The target is the CRISPR-associated endoribonuclease Cas2 from Campylobacter.

Target sequence: MRYLICYDIENSKNRTKLFERLKDFGLLAVQKSVFYGELSRADKLAIKELLSKYCAKSDKAIIASVNLDFNDTLGYTKECFESKIYEII

Starting nanobody sequence: QVQLVESGGGLVQAGDSLRLSCAASGRTSSIYVVAWFRQAPGKEREFVAAIGWSFGSTYYADSVRGRFTISKDNAKNTVNLRMNSLKSEDTAIYYCAALGEEFRGRAERPSRYIYWGQGTQVTVSS

Folding the sequences together gives this model.
């Protein structure tokens, strides 16, 4: 299933660490604090635990299942999304 | 740094219920997910169920959904698997496993887990 993961983290050190960890999952950094990719339901459990490690009490994060239509995007090429699909396989 | 000990296995009849427990010790604050796997004779280990350590969110394999319930007792750092309506095909060694910061995706794959219990036998006679 495809997900967007969005976060709003004040501490820049924690924000940087979370960014690197989400890249290690093979998720695509599609915006500064927005990742996109395919996760299993079990992986989603682990992603929520990961987010909780880097979010302070005032920080916020969203994990949303999505059906992303490339035609509804601006400023992206189709190649921006291809490597995640290949890595999942 | 994390030790897991299963208990509660045994011999039961089809239709019976059984509860497995997985006691976690050591650096349990580093745990992200606890999962149960099972291995029937001559088969590979397969995913059964998982629970998020802090939030208690759960996920089940299709073969056990609606029959099995995974839960966590925070006071005891224990993850339980209640197995209802047991069938002969549920016969297996059941393993508890844990994921932490080493996690890189594919939490349904046994090869991704570093911390394992010793296993507990569940046998369901018809």
């Amino acid at each position: 299933m495809r997900y967007l993961i969005c976060y709003d983290i004040e501490n820049s050190k924690n924000r940087t660490k979370l960014f690197e960890r989400l890249k290690d999952f093979g998720l695509l950094a599609v915006q500064k604090s927005v990742f996109y990719g395919e996760l299993s339901r079990a992986d989603k459990l682990a992603i929520k635990e990961l987010l909780s490690k880097y979010c302070a009490k005032s920080d916020k994060a969203i994990i949303a299942s999505v059906n992303l239509d490339f035609n509804d995007t601006l400023g992206y090429t189709k190649e921006c999304f291809e490597s995640k699909i290949y890595e999942i396989i | 740094q994390v030790q897991l000990v299963e208990s509660g296995g045994g011999l039961v009849q089809a239709g019976d219920s059984l509860r497995l427990s997985c006691a976690a010790s050591g650096r349990t604050s580093s745990i992200y997910v606890v999962a149960w796997f099972r291995q029937a004779p001559g088969k590979e280990r397969e995913f059964v169920a998982a629970i998020g350590w802090s939030f208690g969110s759960t996920y089940y394999a299709d073969s056990v959904r609606g029959r099995f319930t995974i839960s966590k007792d925070n006071a005891k750092n224990t993850v339980n698997l209640r197995m209802n309506s047991l069938k002969s095909e549920d016969t297996a060694i059941y393993y508890c496993a844990a994921l932490g910061e080493e996690f890189r995706g594919r939490a349904e794959r046994p090869s991704r887990y570093i911390y394992w219990g010793q296993g507990t036998q569940v046998t369901v006679s018809s």

All structures and binding outcomes described here come from computation, and none has been measured.

## Variant 1: glutamine at 32

The CDR1 substitution p.Tyr32Gln is predicted to bind far worse than the starting design, which remains the baseline. Binder Tyr32 lies against the target's helical residues Glu49, Leu50 and Lys53, and with glutamine there is no reliable model of the complex. A flexible polar side chain probably cannot replace the ring's broad packing surface.

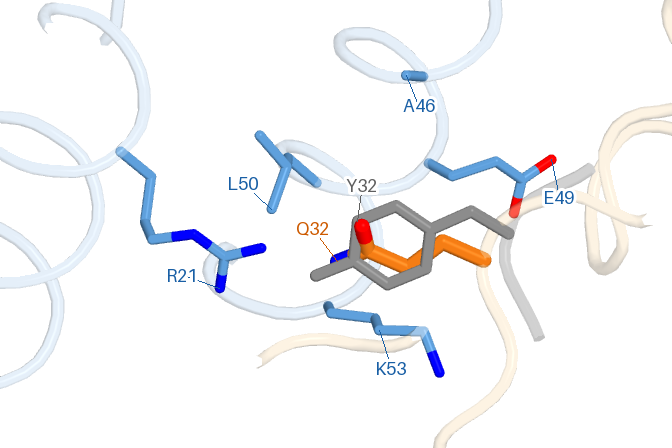
Binder p.Tyr32Gln near target Glu49, Leu50 and Lys53, with the old side chain gray, the new one orange and target residues blue. The close-ups each come from a single predicted structure, whose polar contacts are dashed; a bond that most other predictions lack is treated as absent in the text.

## Variant 2: valine at 59

With p.Tyr59Val in CDR2, predicted binding is stronger, and this variant becomes the baseline. Tyrosine touches target Arg41 and Ala42; valine keeps both and adds Leu45. Binder Ser57 also reaches that leucine, while target Arg41 gains a hydrogen bond to the binder's Tyr60 backbone and a salt bridge to its Asp62. The smaller side chain may let this stretch settle against the helix, outweighing a lost contact between binder Phe103 and target Asp43.

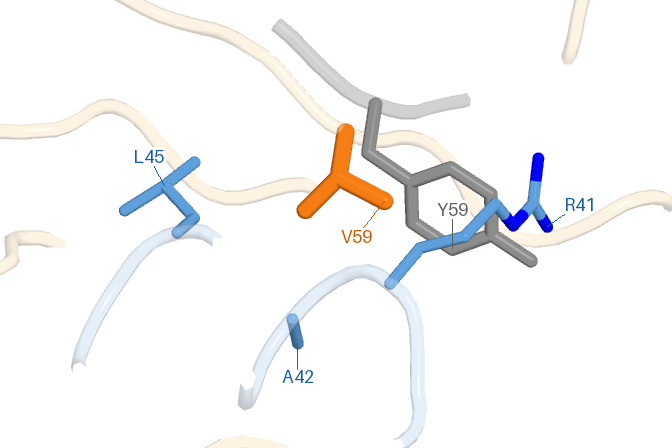
Binder p.Tyr59Val beside target Arg41, Ala42 and Leu45.

## Variant 3: arginine at 32

The p.Tyr32Arg variant ranks lower and is set aside. Arginine still packs against target Glu49 but gives up packing on Leu50 and Lys53, and it places a positive charge near that lysine. Target Lys53 trades a hydrogen bond to the binder's Ser29 backbone for a salt bridge with binder Glu101. Lost packing and charge repulsion plausibly both contribute.

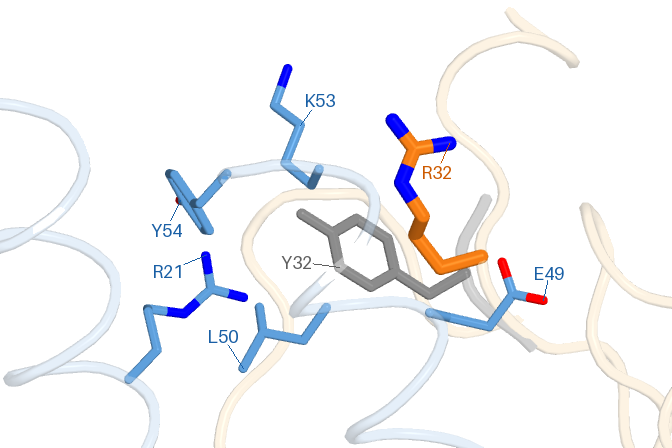
Binder p.Tyr32Arg with target Glu49, Leu50 and Lys53.

## Variant 4: leucine at 52

Predicted binding is much weaker with p.Gly52Leu, so the baseline stands. Binder Gly52, in CDR2, only grazes target Leu45 and Glu49, and the leucine variant cannot be placed with confidence. There may be too little room here for a bulky side chain.

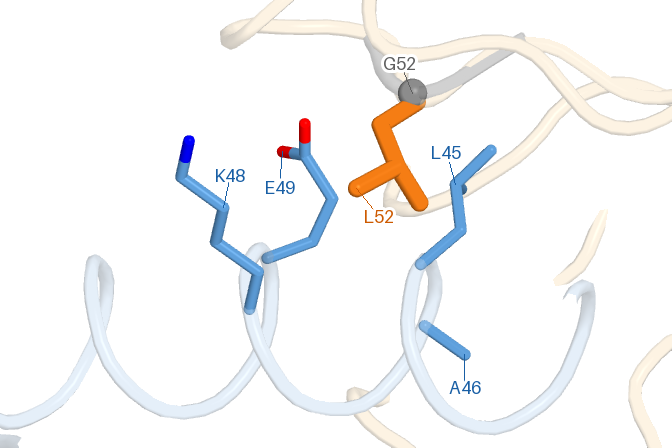
Binder p.Gly52Leu overlaid on the baseline pose, near target Leu45 and Glu49.

## Variant 5: positions 54, 59 and 109

The combination p.Ser54Leu/p.Val59Tyr/p.Arg109Gly ranks far lower and is dropped. Binder Leu54 keeps its backbone hydrogen bond to target Glu49 but lacks serine's hydroxyl for the side-chain bond. The restored Tyr59 packs only against target Arg41, and the contacts that binder Ser57, Tyr60 and Asp62 gain in variant 2 disappear. Binder Gly109 gives up a faint touch on target Ile89. Undoing the valine probably explains part of the decline, but the shares cannot be separated.

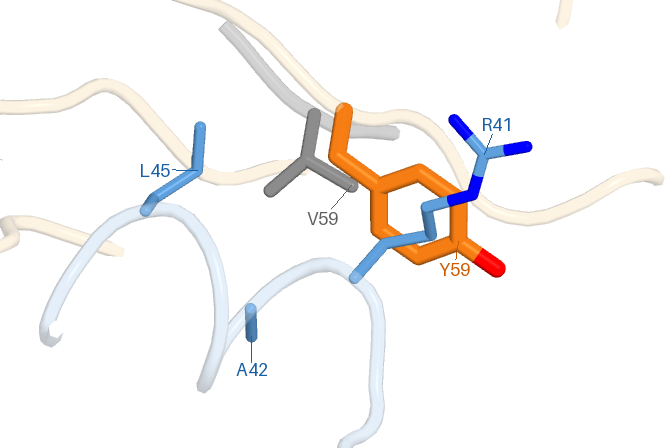
Binder p.Val59Tyr beside target Arg41, Ala42 and Leu45.

## Variant 6: leucine at 107

In CDR3, p.Ala107Leu is predicted to bind better and joins Val59 in the baseline. Leucine preserves alanine's packing on target Ala42 and its backbone hydrogen bond to Asp43, and extends to Phe25. Binder Gly105 gains a backbone hydrogen bond with that phenylalanine and binder Tyr32 bonds to target Arg21, although binder Phe103 leaves target Ala46. The longer hydrocarbon side chain seems to suit this nonpolar patch.

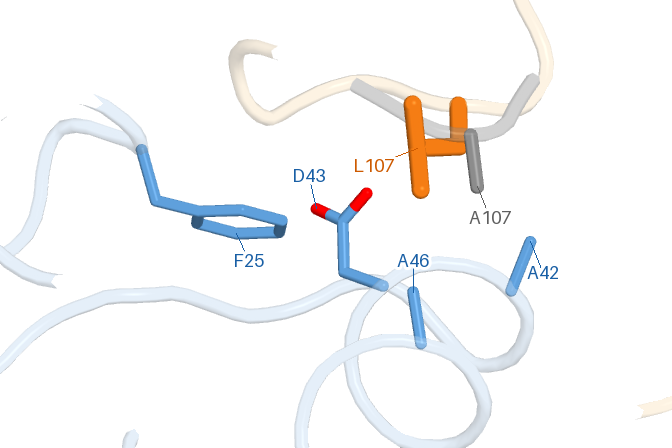
Binder p.Ala107Leu among target Phe25, Ala42, Asp43 and Ala46.

## Variant 7: alanine at 52

The substitution p.Gly52Ala gives weaker predicted binding and is not kept. The added methyl packs against target Leu45, but the backbone of neighboring binder Trp53 loses its hydrogen bond to target Glu49. Even a methyl may disturb the loop, and new contacts from binder Ile31 and Phe103 apparently do not compensate.

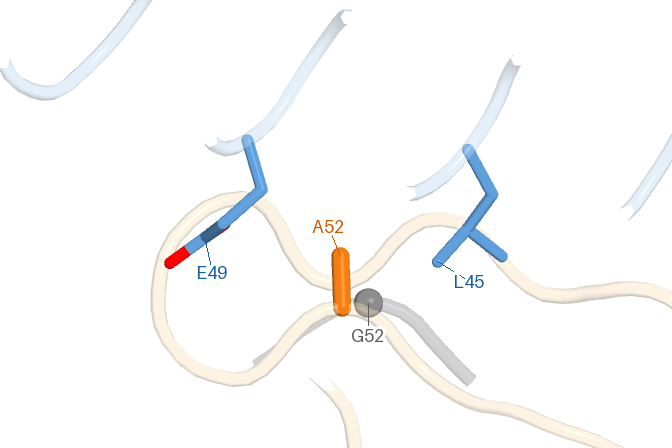
Binder p.Gly52Ala next to target Leu45 and Glu49.

## Variant 8: glutamine at 107

The p.Leu107Gln variant is predicted to bind much worse, so leucine stays. Glutamine touches target Ala42 and Ala46 but loses the Phe25 packing and the backbone hydrogen bond to Asp43. The hydrogen bonds from binder Gly105 and Tyr32 also go, though binder Arg104 gains a salt bridge to target Asp24. Because glutamine and leucine are similar in size, the result suggests a preference for nonpolar character.

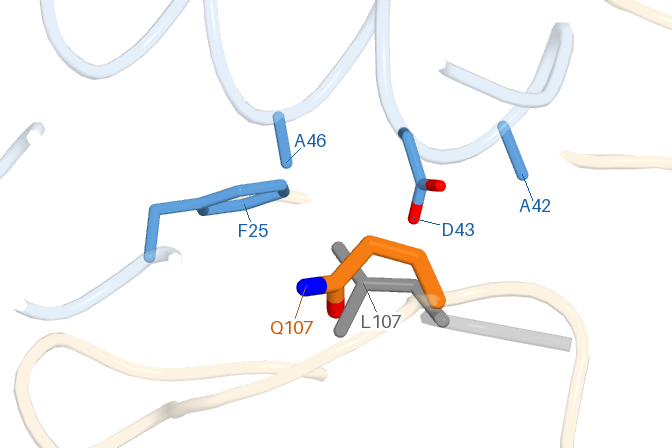
Binder p.Leu107Gln among target Phe25, Ala42, Asp43 and Ala46.

## Variant 9: positions 59, 101 and 103

Together, p.Val59Ile/p.Glu101Asn/p.Phe103Tyr rank far lower, leaving the baseline unchanged. In the baseline, binder Val59 meets target Arg41, Ala42 and Leu45, the binder's Glu101 backbone bonds to target Arg21, and binder Phe103 rests on target Phe25. The substitutions look modest, yet the variant has no trustworthy pose, and no single one can be blamed.

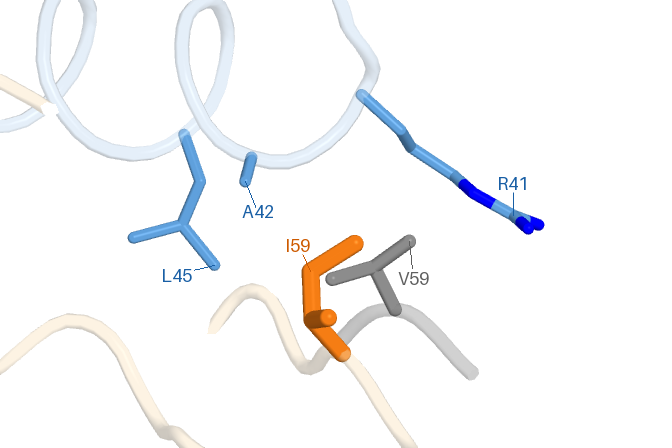
Binder p.Val59Ile beside target Arg41, Ala42 and Leu45.

## Variant 10: lysine at 109

Predicted binding is essentially unchanged by p.Arg109Lys, and the baseline keeps arginine. Binder Arg109 has no consistent target contact, and lysine merely brushes target Ile89, as fits a charge-preserving swap at the edge of the interface.

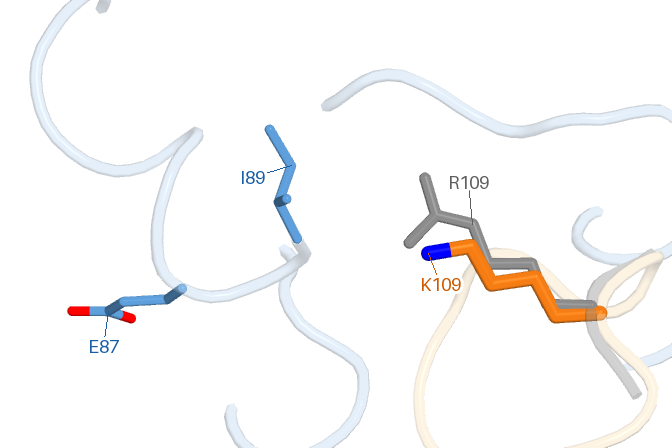
Binder p.Arg109Lys near target Glu87 and Ile89.

## Variant 11: positions 51, 57 and 106

The p.Ile51Asn/p.Ser57Lys/p.Arg106Tyr variant is predicted to bind far worse and is discarded. In the baseline, target Leu45 is grazed by binder Ile51 and packed by binder Ser57. Binder Arg106 hydrogen-bonds to the target's Glu38 backbone and holds target Asp43 through a salt bridge and a backbone hydrogen bond. Tyrosine cannot form that bridge, but with three changes and no dependable complex, the cause stays unresolved.

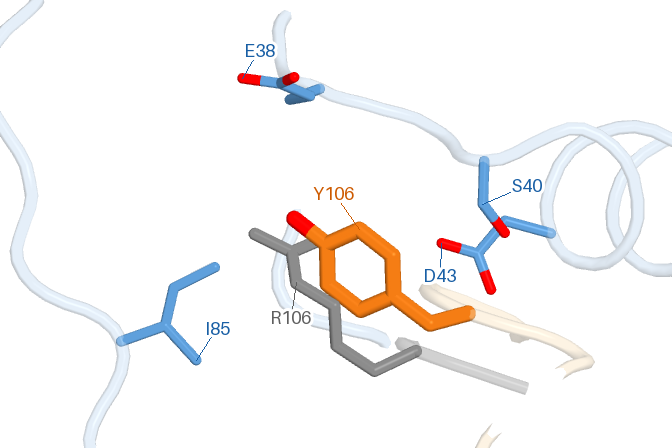
Binder p.Arg106Tyr overlaid on the baseline pose, near target Glu38, Ser40 and Asp43.

## Variant 12: aromatics in CDR2

With p.Ala50Trp/p.Gly52Tyr/p.Ser57Tyr, the design ranks much lower, and none of the three is retained. All replace small binder residues bordering target Leu45, and no convincing bound arrangement emerges. Crowding by the rings is a likely reason, though their individual effects are unknown.

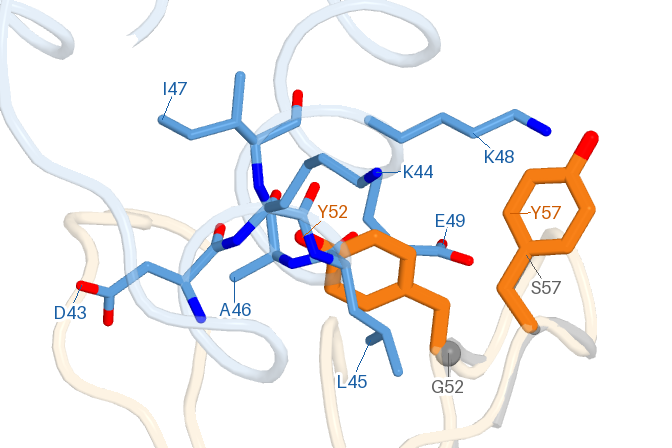
Binder p.Gly52Tyr/p.Ser57Tyr overlaid on the baseline pose, along target Asp43 through Glu49.

## Variant 13: arginine at 32 with Leu107

Repeated on the baseline that now carries Leu107, p.Tyr32Arg gives far weaker predicted binding, so tyrosine stays. Arginine packs only on target Lys53, losing Glu49, Leu50 and the hydrogen bond to Arg21. Binder Val33, Phe55 and Tyr60 also lose contacts, despite new hydrogen bonds elsewhere. Both replacements tried here point to a need for tyrosine's ring.

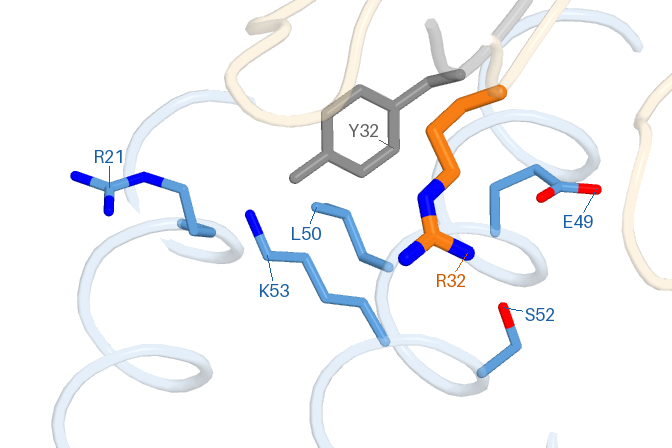
Binder p.Tyr32Arg with target Arg21, Glu49, Leu50 and Lys53.

## Variant 14: tryptophan at 102

The p.Glu102Trp variant ranks about level with the baseline and is not adopted. Binder Glu102 sits near the similarly charged target Asp24, whereas tryptophan packs against target Arg21. That exchange looks favorable, so the contacts do not explain the flat result.

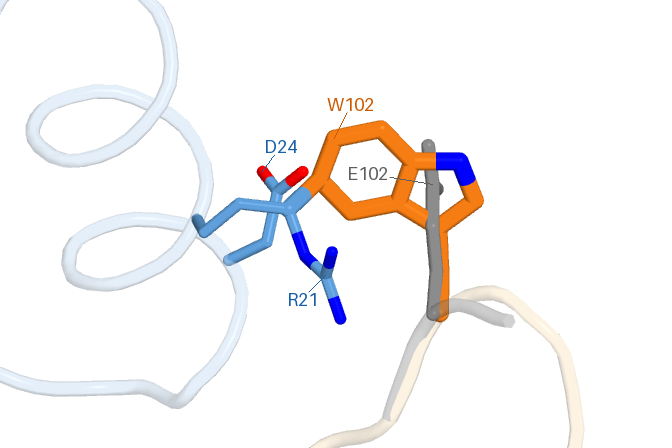
Binder p.Glu102Trp near target Arg21 and Asp24.

## Variant 15: glutamate at 111

With p.Ser111Glu, the design is predicted to bind about as well as before, and the baseline holds. Neither side chain makes lasting contact with the target, which probably explains why the added charge matters little.

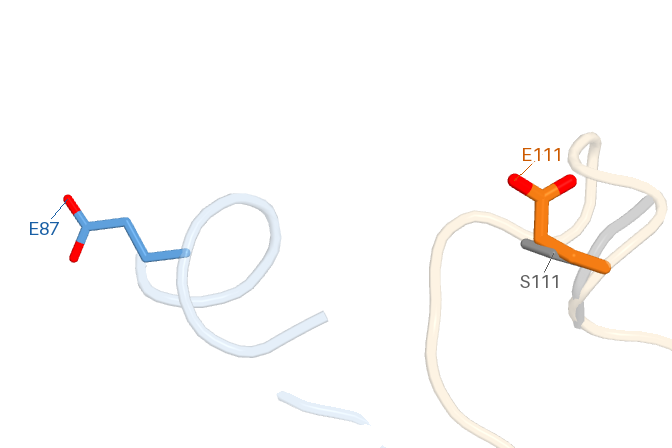
Binder p.Ser111Glu shown with target Glu87.

## Variant 16: aspartate at 52

Predicted binding is far weaker for p.Gly52Asp, and glycine is kept. The variant yields no reliable pose. Where glycine lightly touches target Leu45 and Glu49, aspartate would add bulk and a negative charge, probably unwelcome beside a hydrophobic residue and another acid.

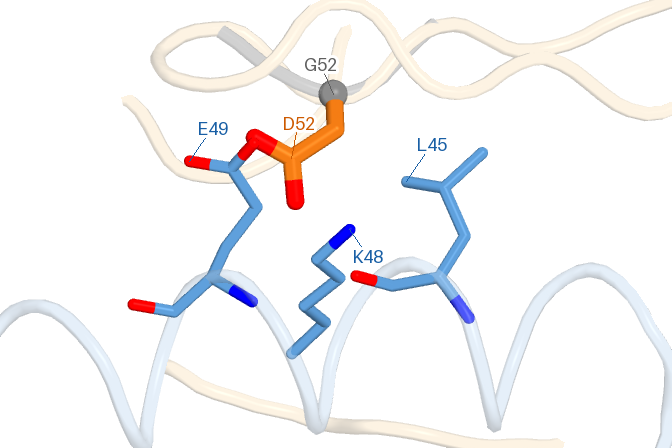
Binder p.Gly52Asp overlaid on the baseline pose, near target Leu45, Lys48 and Glu49.

## Variant 17: leucine at 59

The p.Val59Leu variant ranks lower, so valine remains. Leucine keeps target Arg41 and Ala42 but loses Leu45, and the nanobody shifts on the target. Binder Ile31, Ser54 and Ser57 gain hydrogen bonds, while binder Tyr32, Val33 and Tyr60 lose contacts. Like tyrosine, leucine may be too long for the fit that valine allows.

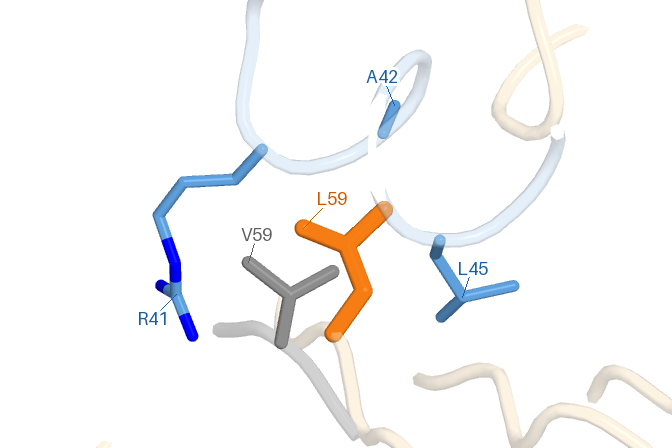
Binder p.Val59Leu beside target Arg41, Ala42 and Leu45.

## Variant 18: valine at 52

The substitution p.Gly52Val is predicted to bind much worse and is not carried forward. Glycine's light contact with target Leu45 and Glu49 gives way to an uncertain pose. Since nonpolar and acidic replacements fare alike, size is the likeliest shared problem.

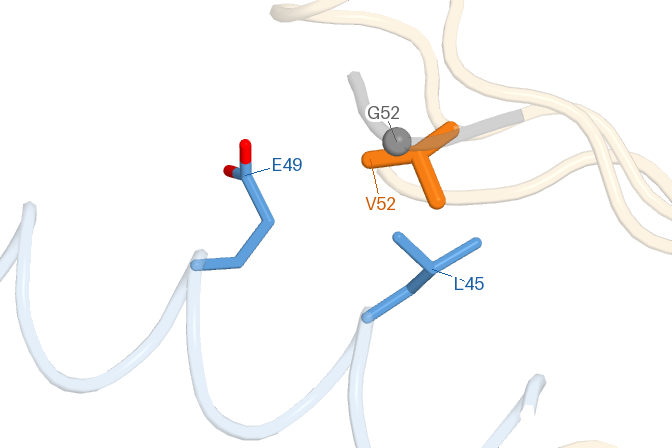
Binder p.Gly52Val next to target Leu45 and Glu49.

## Variant 19: positions 52, 55 and 105

The combination p.Gly52Ala/p.Phe55Leu/p.Gly105Pro ranks higher and becomes the baseline. Binder Ala52 packs against target Leu45 and Glu49. Binder Leu55 preserves phenylalanine's packing on target Lys48 and Ser52 and its backbone hydrogen bond to Glu49. Binder Pro105 packs against target Phe25 in place of glycine's backbone hydrogen bond.

Elsewhere, binder Ser54 bonds to target Lys53 and binder Glu101 gains packing and a salt bridge with target Arg21, while binder Tyr32, Trp53 and Ser57 lose contacts. Alanine alone ranks lower in variant 7, so its partners seem to offset or accommodate it. Proline may stiffen CDR3 and leucine may ease the fit of CDR2, but neither is tested alone.

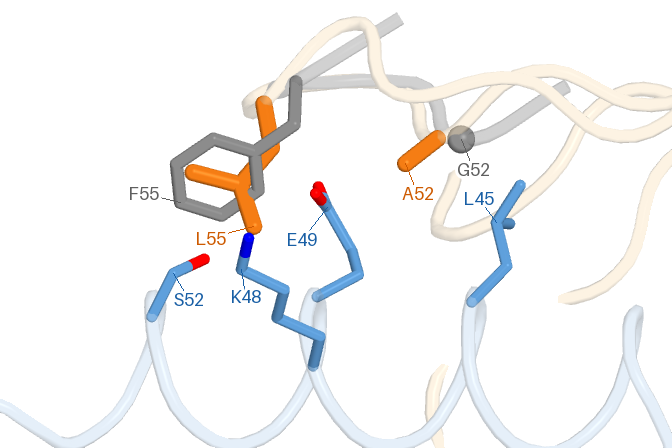
Binder p.Gly52Ala/p.Phe55Leu against target Leu45, Lys48, Glu49 and Ser52.

## The resulting design

Variant 19 is the best design overall. It carries p.Gly52Ala/p.Phe55Leu/p.Tyr59Val/p.Gly105Pro/p.Ala107Leu, has a confidently modelled interface and is predicted to bind far better than the start.

Final sequence: QVQLVESGGGLVQAGDSLRLSCAASGRTSSIYVVAWFRQAPGKEREFVAAIAWSLGSTVYADSVRGRFTISKDNAKNTVNLRMNSLKSEDTAIYYCAALGEEFRPRLERPSRYIYWGQGTQVTVSS

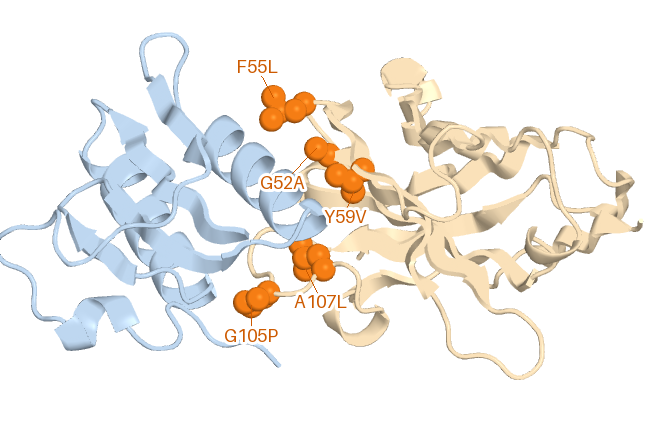
The whole final complex, with the target pale blue, the binder pale orange and side chains that differ from the start as orange spheres.

## What the predictions favor

The predictions favor closely fitted nonpolar side chains along the target's helical stretch from Arg41 to Lys53 and at nearby Phe25. The clearest binder preferences are tyrosine at 32, against target Glu49, Leu50 and Lys53; compact valine at 59, against target Arg41, Ala42 and Leu45; and leucine at 107. In the final model that leucine rests on target Ala42 and Asp43, while binder Phe103 and Pro105 cover target Phe25.

Polar contacts surround this packing: binder Ser54 with target Glu49 and Lys53, binder Tyr60 and Asp62 with target Arg41, binder Glu101 and Glu102 with target Arg21, and the binder backbone at 106 and 107 with target Asp43. Their individual value is mostly untested, and single substitutions at binder positions 102, 109 and 111 make little difference.

The predictions disfavor glutamine or arginine at binder position 32, leucine or tyrosine at 59, and glutamine at 107. They favor keeping binder position 52 very small: glycine, or alanine when accompanied by Leu55 and Pro105. Every variant with a larger residue there is predicted to bind far worse.